# Fitting an antibody Fv to dynein light chain Tctex-type 3

This site on dynein light chain Tctex-type 3 posed a problem of mixed chemistry. Two helices and a connecting loop presented acids, lysines and neutral amides side by side, and a binder covering them had to make up for the water those groups lost.

Target sequence: MEEYHRHCDEVGFNADEAHNIVKECVDGVLGGEDYNQNNINQWTASIVEQSLTHLVKLGKAYKYIVTCAVVQRSAYGFHTASSCFWDTTSDGTCTVRWENRTMNCIVNVFAIAIVL

Starting Fv: VH: EVQLQESGPSLVKPSQTLSLTCSVTGDSVSDSYGSWIRKFPGNKLEYMGYIGSSDEPAYHPSLKSRISITRDTSKNQHYLQLSSVTTEDTATYYCANSGPRYWGEGTLVTVSA VL: DIVLTQSPATLSVTPGDSVSLSCRASQSVVKTGHWYQQKSHESPRLLIKYAFMRVSGIPSRFSGSGSGTDFTLSINSVETEDFGMYFCQQRFGSPYTFGGGTKLEIK

In silico complex, binder last:
Amino acid sequence: MEEYHRHCDEVGFNADEAHNIVKECVDGVLGGEDYNQNNINQWTASIVEQSLTHLVKLGKAYKYIVTCAVVQRSAYGFHTASSCFWDTTSDGTCTVRWENRTMNCIVNVFAIAIVL
Amino acid sequence: EVQLQESGPSLVKPSQTLSLTCSVTGDSVSDSYGSWIRKFPGNKLEYMGYIGSSDEPAYHPSLKSRISITRDTSKNQHYLQLSSVTTEDTATYYCANSGPRYWGEGTLVTVSA
Amino acid sequence: DIVLTQSPATLSVTPGDSVSLSCRASQSVVKTGHWYQQKSHESPRLLIKYAFMRVSGIPSRFSGSGSGTDFTLSINSVETEDFGMYFCQQRFGSPYTFGGGTKLEIK
């Protein structure tokens, strides 16, 4: 009789933990800055890179997809939506919103559990 | 223009609680992380902790049992409390905004009998 | 704790010299190394974030490089206003830690 066991204490994605990680990354890149067309691409890419770096450091068995949009604030608003068809017991998502006087930033994290 | 200013006592006796206030102008404490850093004699800097937009603080592990960082968004202030101080807590205390481009002027706090 | 070791402890230069300040981490912090300047009687200010990203308003003579365990702050043609203390910081692992500092002083 050979049995393979998953660790029974593993729960789904911790969205609050991921939210705090990503929010700190966004603030670290954008905090104290005003919108700058010359820097916005570098900032956006750095937010994704830093977010991924800290998320994988959690050491959990997930594949991560991180998207980031940084938009100059305007009177017209900026709206986004996302939806997933996946395993709600093990997979997860979080959306991080950040703003200052001149910019809005929206980061989505999608975590897909790796089942071995 | 973002400005931060520390205020509080410059002298605290051992075993008491050190309480400092950071007043922020030109930025909102609700939109950013508020952090505290101290500089010991000899130029050693220590990142004490922060409070973020979710009002959940994060603390240096060695201070976790005696530190509290809070904020009041209506006053645009955040606060440091450090209990059970000793002479080893003598330092210049700085507040800073998140992503810390701006630091306060710093306030020297001396712990002595 | 992740220990950051800065070298040299003191660097004596003449205005116009170009210099490099070293920061080494006890383990990889990927690109989460930051650089601060503190002049006499002033508060620290952020120069470089995430190893290489110069903060807006910082003169172009300052640049950062490195990743992993080794980070460098370079100052091309030091100006008299640049003398003071320089600290590196990592924000990868808790607790966030600073280096011991490099004093840049006039020769």

All structures and binding outcomes here were predicted by a model, not measured. Each design added edits to the incumbent, the best design up to that point. Numbering is sequential along each chain, and "heavy-chain" and "light-chain" always refer to the antibody.

## Across the two helices

Design 1 changed heavy-chain Ser53 to Asn and light-chain Phe52 to Met: predicted binding held steady against the starting Fv, which remained the incumbent. The asparagine rested against target Lys23, which serine had only grazed, while the methionine gave up most of the ring's contact with target Gln42. The two effects may have cancelled.

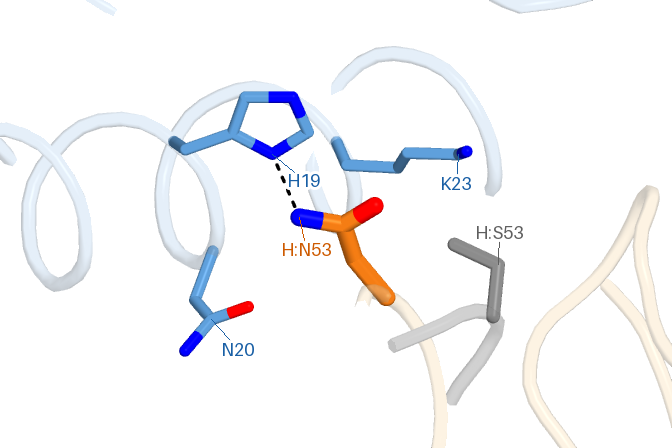
Heavy-chain Ser53 to Asn, with the old side chain gray, the new one orange, and target His19, Asn20 and Lys23 blue. In every panel, a dashed line is a polar contact in that particular model; a bond that most other predictions lack is treated as absent in the text.

For design 2, light-chain Phe52 to Leu and Tyr96 to Arg, the computed verdict was essentially unchanged binding. Arginine turned a hydrogen bond to target Glu24 into a salt bridge, and leucine lost hold of target Gln42. New backbone hydrogen bonds elsewhere, to target Gln50 and His54, brought no net advantage.

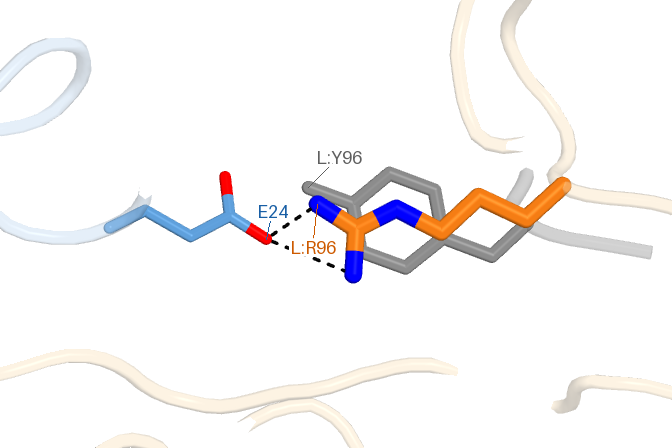
Light-chain Tyr96 to Arg beside target Glu24.

Design 3, with light-chain Thr32 to Asn and Gly93 to Asp, was predicted to bind more tightly than the incumbent. The aspartate formed a salt bridge with target Lys57, which glycine had scarcely reached. The asparagine, like the threonine, only brushed target Gln50 and His54. The charge pair was the likelier cause, though it was not tested alone. Both edits were carried forward.

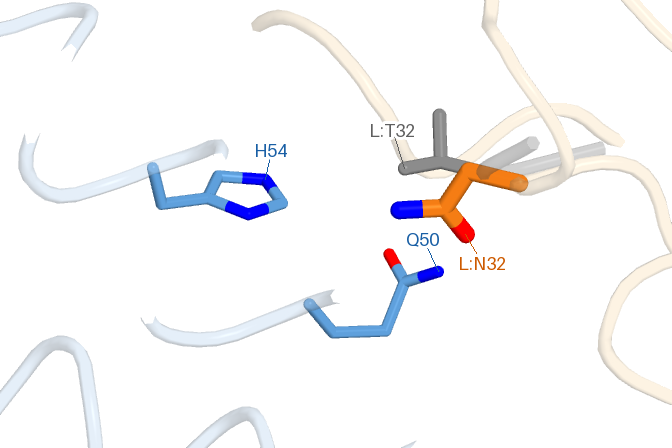
Light-chain Thr32 to Asn near target Gln50 and His54.

Given heavy-chain Tyr50 to Asp and light-chain Met53 to Ser, design 4 was expected to fall far short of the incumbent. The model could not place it reliably on the target. Tyrosine had hydrogen-bonded to target Glu24, which an aspartate would probably repel, and serine may have been too short to replace methionine against target Gln42 and Ser46.

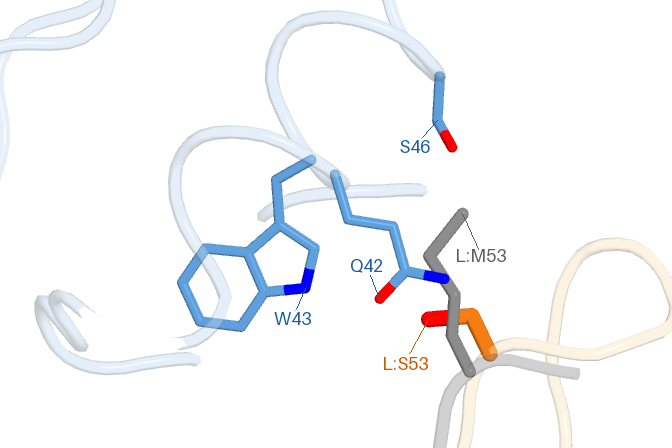
Light-chain Met53 to Ser with target Gln42, Trp43 and Ser46.

Design 5 changed light-chain Val55 to Ile and Tyr96 to Glu: modelled binding deteriorated sharply. No dependable complex emerged. The valine had been marginal to target Glu33, so suspicion fell on the glutamate, which again replaced a hydrogen-bond partner of target Glu24 with a like charge.

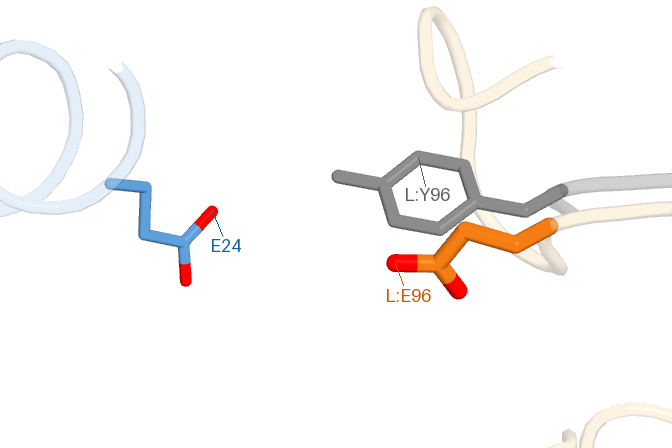
Light-chain Tyr96 to Glu beside target Glu24.

## The loop and its flanks

For design 6, light-chain Asn32 to His and Ser56 to Arg, the predicted verdict was greatly reduced binding. Serine had hydrogen-bonded to target Glu33; arginine engaged target Gly32, Glu33 and Asp34, while histidine pressed against target Gln50 and Thr53. However, the Fv shifted, and heavy-chain Tyr50 lost target Glu24. The larger side chains may have made local contacts at the expense of overall fit.

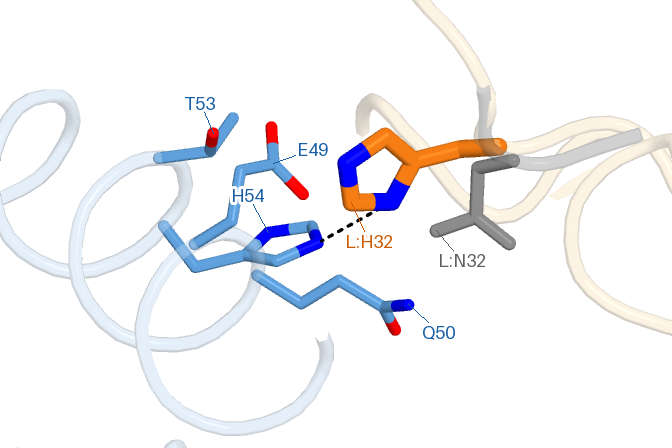
Light-chain Asn32 to His with target Glu49, Gln50, Thr53 and His54.

Design 7, with heavy-chain Arg101 to Thr and light-chain Tyr96 to Arg, was predicted to bind less tightly than the incumbent. Threonine lost the salt bridge to target Glu33 and the hydrogen bond to the backbone of target Gly32. The new arginine paired with target Glu24, but heavy-chain Tyr50 let go of it. Since design 2 had tolerated that arginine, the lost loop contacts seemed the likelier cause.

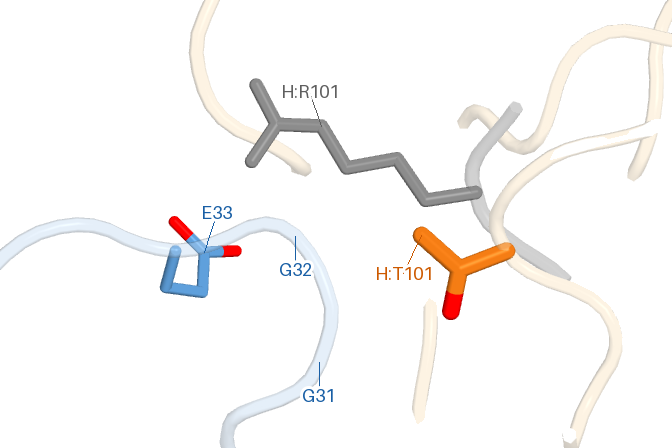
Heavy-chain Arg101 to Thr beside target Gly31, Gly32 and Glu33.

Given heavy-chain Ser98 to Asn and light-chain Phe52 to Ser, design 8 was expected to roughly equal the incumbent. Asparagine kept the contact with target Gly31 and added target Asp27, while the new serine hardly reached target Gln42. Once more, that phenylalanine looked dispensable.

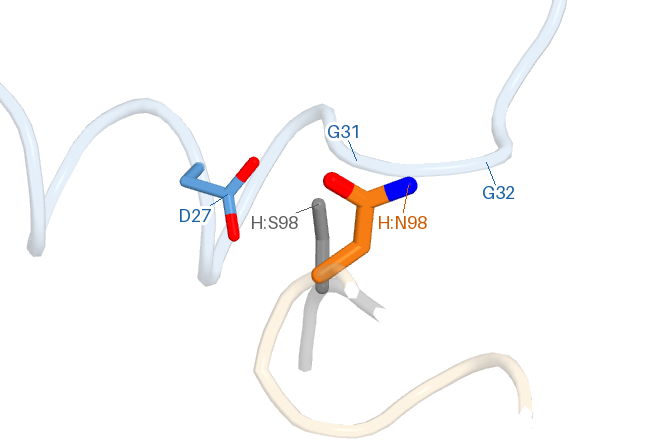
Heavy-chain Ser98 to Asn near target Asp27, Gly31 and Gly32.

## The surface around target Gln42 and Gln50

Design 9 changed heavy-chain Asp31 to Tyr and light-chain Tyr50 to Leu: computed binding stayed about level. The new tyrosine reached target Glu99 and Asn100, where aspartate had no lasting partner. Leucine kept target Gln50 but no longer covered target Gly28 and Val29, possibly offsetting that gain.

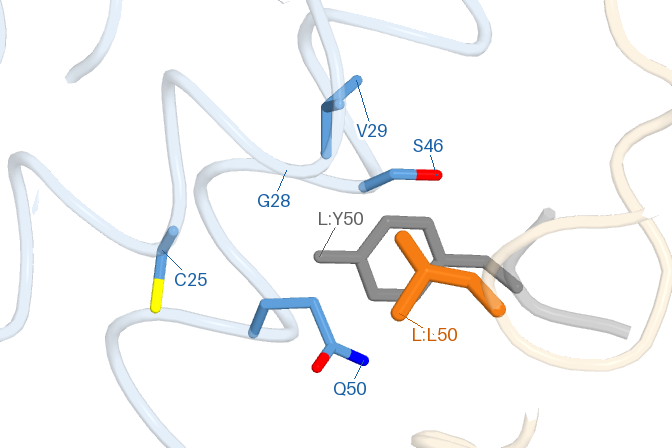
Light-chain Tyr50 to Leu with target Gly28, Val29 and Gln50.

For design 10, light-chain Asn32 to Tyr and Val55 to Leu, the modelled verdict was much weaker binding. The placement of the Fv was too uncertain to read contacts from. Both original residues had only skimmed the target, but, as with histidine in design 6, a ring may have crowded the helix bearing target Gln50 and His54.

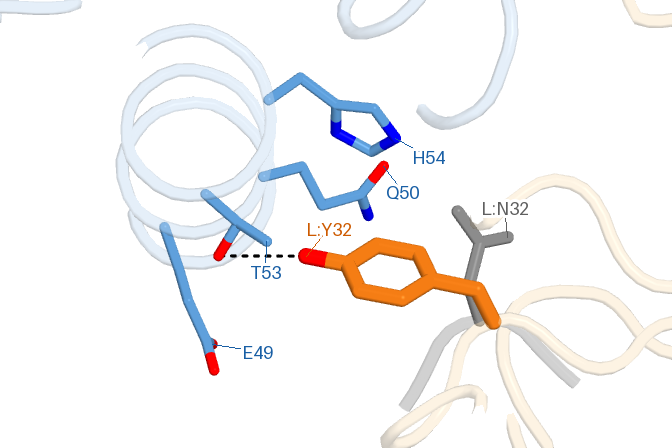
Light-chain Asn32 to Tyr with target Glu49, Gln50, Thr53 and His54.

Design 11, with heavy-chain Asp31 to Ser and light-chain Met53 to Leu, was predicted to bind more tightly than the incumbent. The serine's backbone hydrogen-bonded to target Lys23, a contact aspartate had lacked. Leucine stayed against target Gln42 but left target Ser46. The new bond, or shedding a negative charge near an acidic surface, may have helped. Both edits were kept.

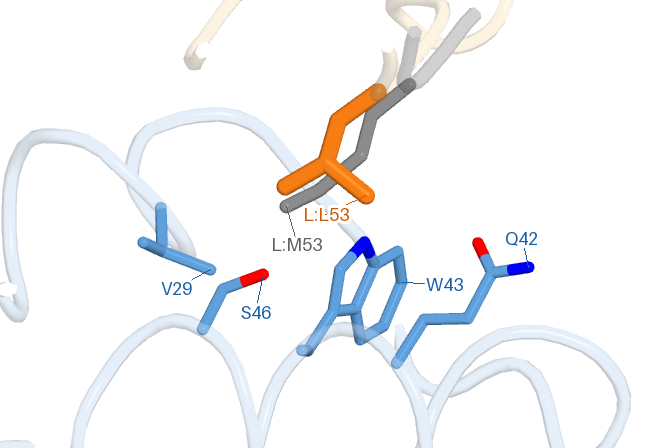
Light-chain Met53 to Leu with target Val29, Gln42, Trp43 and Ser46.

Given light-chain Tyr50 to Thr and Arg91 to Pro, design 12 was expected to fall far below the incumbent. No trustworthy arrangement was found. Threonine probably could not span target Gly28, Val29 and Gln50 as the ring had. The arginine had made only glancing contact with target Glu24 and His54, but proline could have distorted its loop.

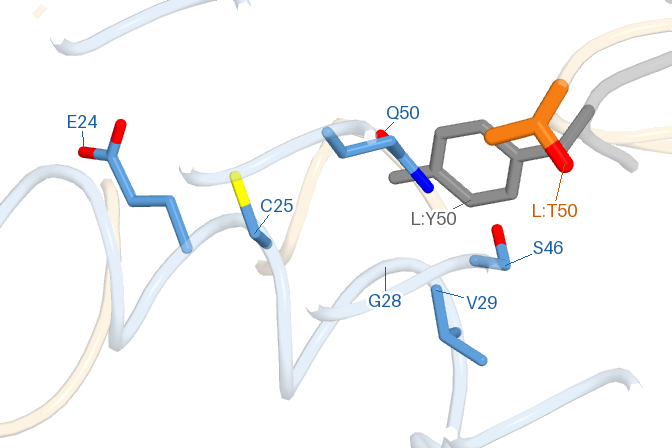
Light-chain Tyr50 to Thr near target Gly28, Val29 and Gln50.

## The charged helix face and the opposite rim

Design 13 changed heavy-chain Ser53 to Trp and light-chain Tyr96 to Lys: predicted binding held steady. Tryptophan spread over target Lys23, Glu24 and Asp27, well beyond serine's reach, and lysine replaced the hydrogen bond to target Glu24 with a salt bridge. Heavy-chain Arg101 meanwhile lost its bridge to target Glu33, perhaps cancelling the gains.

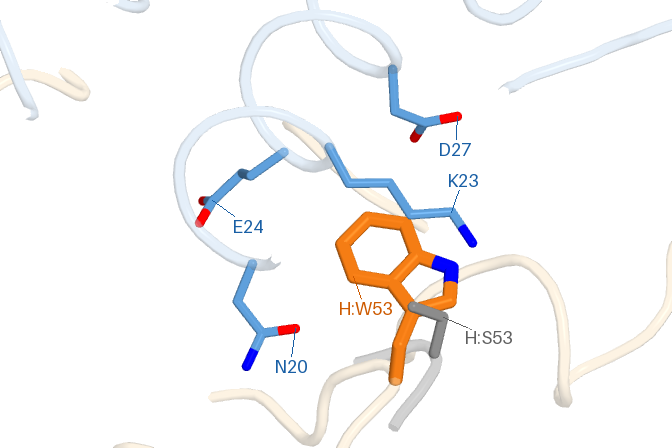
Heavy-chain Ser53 to Trp with target Asn20, Lys23, Glu24 and Asp27.

For design 14, heavy-chain Tyr33 to Ile and light-chain Leu53 to Gly, the computed verdict was reduced binding. Isoleucine lay against target Glu24 and Asp27 as tyrosine had, whereas glycine left target Gln42 without leucine's contact. That gap, or a more flexible loop, was the more plausible cost.

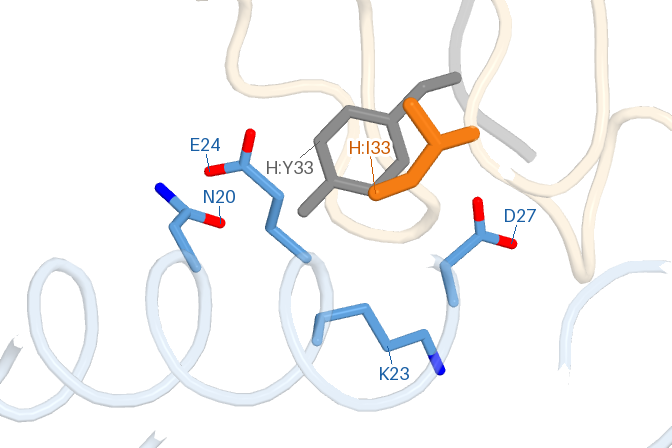
Heavy-chain Tyr33 to Ile with target Asn20, Lys23, Glu24 and Asp27.

Design 15, with light-chain Asn32 to Ser and Ser56 to Val, was predicted to bind less tightly. In the incumbent, the asparagine now hydrogen-bonded to target His54, and the shorter serine did not. Valine touched target Glu33 but lost the hydrogen bonds to it, a poor exchange beside a carboxylate. Either loss could have mattered.

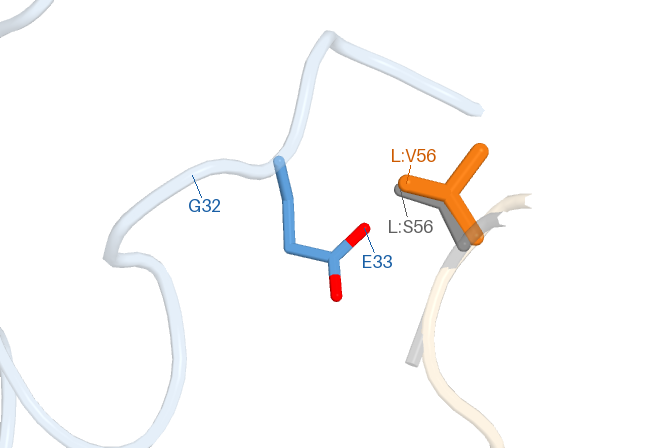
Light-chain Ser56 to Val beside target Gly32 and Glu33.

Given light-chain Asn32 to Phe and Phe92 to Ile, design 16 was expected to trail the incumbent by a wide margin. The new ring lay on target Gln50, Thr53 and His54 without asparagine's hydrogen bond. Isoleucine still touched target Lys57 but lost the backbone hydrogen bond to it and the contact with target Thr53. Light-chain Tyr96 also lost its bond to target Glu24. Added bulk apparently could not replace these polar links.

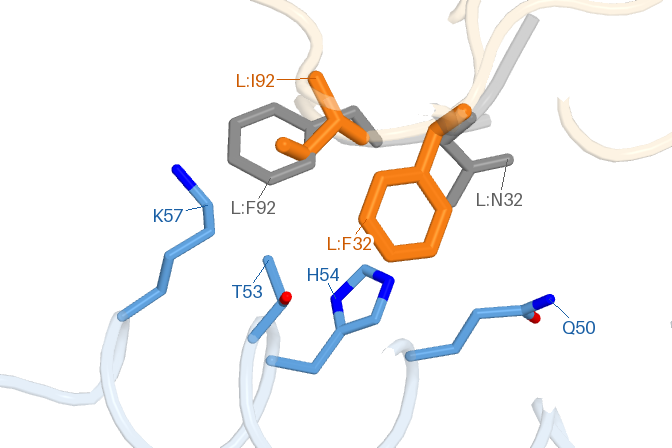
Light-chain Phe92 to Ile and Asn32 to Phe with target Gln50, Thr53, His54 and Lys57.

Design 17 changed heavy-chain Tyr33 to Leu and Ser53 to Gln: predicted binding improved over the incumbent. Leucine preserved the packing against target Glu24 and Asp27, and both its backbone and that of heavy-chain Gly99 gained hydrogen bonds to that aspartate. Glutamine, longer than serine, lay along target Lys23 and hydrogen-bonded to it. These bonds plausibly explained the gain, though neither edit was isolated. Both were kept.

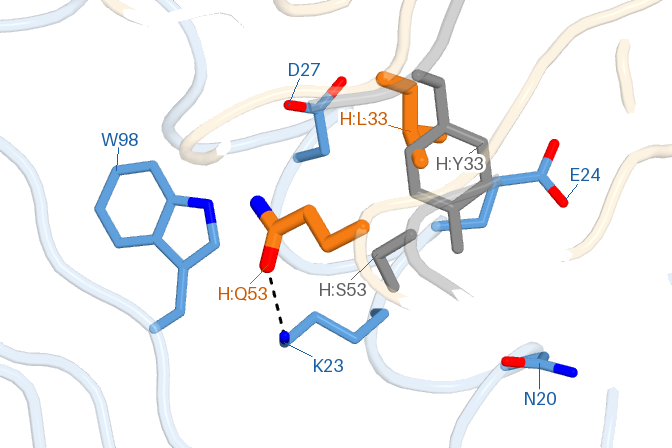
Heavy-chain Tyr33 to Leu and Ser53 to Gln with target Asn20, Lys23, Glu24, Asp27 and Trp98.

## The whole interface

Design 17 was the best overall, predicted to bind far better than the start, with moderate confidence in its modelled interface. It carried heavy-chain Ser31, Leu33 and Gln53 and light-chain Asn32, Leu53 and Asp93.

Final Fv: VH: EVQLQESGPSLVKPSQTLSLTCSVTGDSVSSSLGSWIRKFPGNKLEYMGYIGQSDEPAYHPSLKSRISITRDTSKNQHYLQLSSVTTEDTATYYCANSGPRYWGEGTLVTVSA VL: DIVLTQSPATLSVTPGDSVSLSCRASQSVVKNGHWYQQKSHESPRLLIKYAFLRVSGIPSRFSGSGSGTDFTLSINSVETEDFGMYFCQQRFDSPYTFGGGTKLEIK

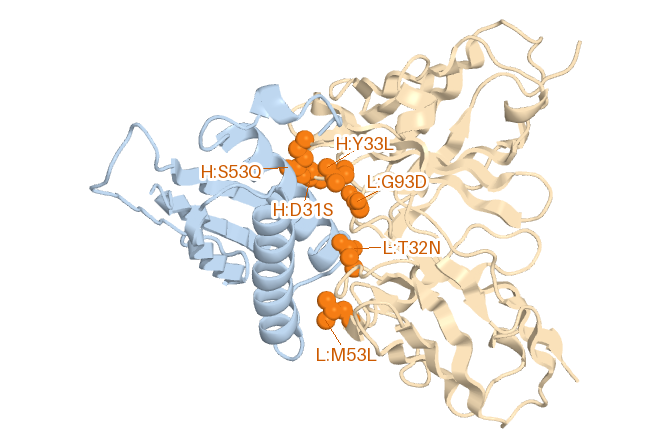
The final complex, with the target pale blue, the binder pale orange and side chains differing from the start as orange spheres.

The predictions favored giving the target's charges complementary partners. Heavy-chain Tyr50 and light-chain Tyr96 hydrogen-bonded to target Glu24. Heavy-chain Arg101 and light-chain Lys49 and Ser56 surrounded target Glu33, and heavy-chain backbone groups met target Asp27. Target Lys23 took an amide, heavy-chain Gln53, while target Lys57 took an acid, light-chain Asp93.

Around these, the predictions favored substantial packing side chains: heavy-chain Leu33 and light-chain Tyr50, Leu53 and Phe92. Light-chain position 32 did best with a compact amide, whereas light-chain position 52 tolerated variety.

Because edits came in pairs, the cautions remain inferences. The predictions argued against acids facing target Glu24, rings at light-chain position 32, very small residues at light-chain position 53, and giving up the polar contacts to the target loop.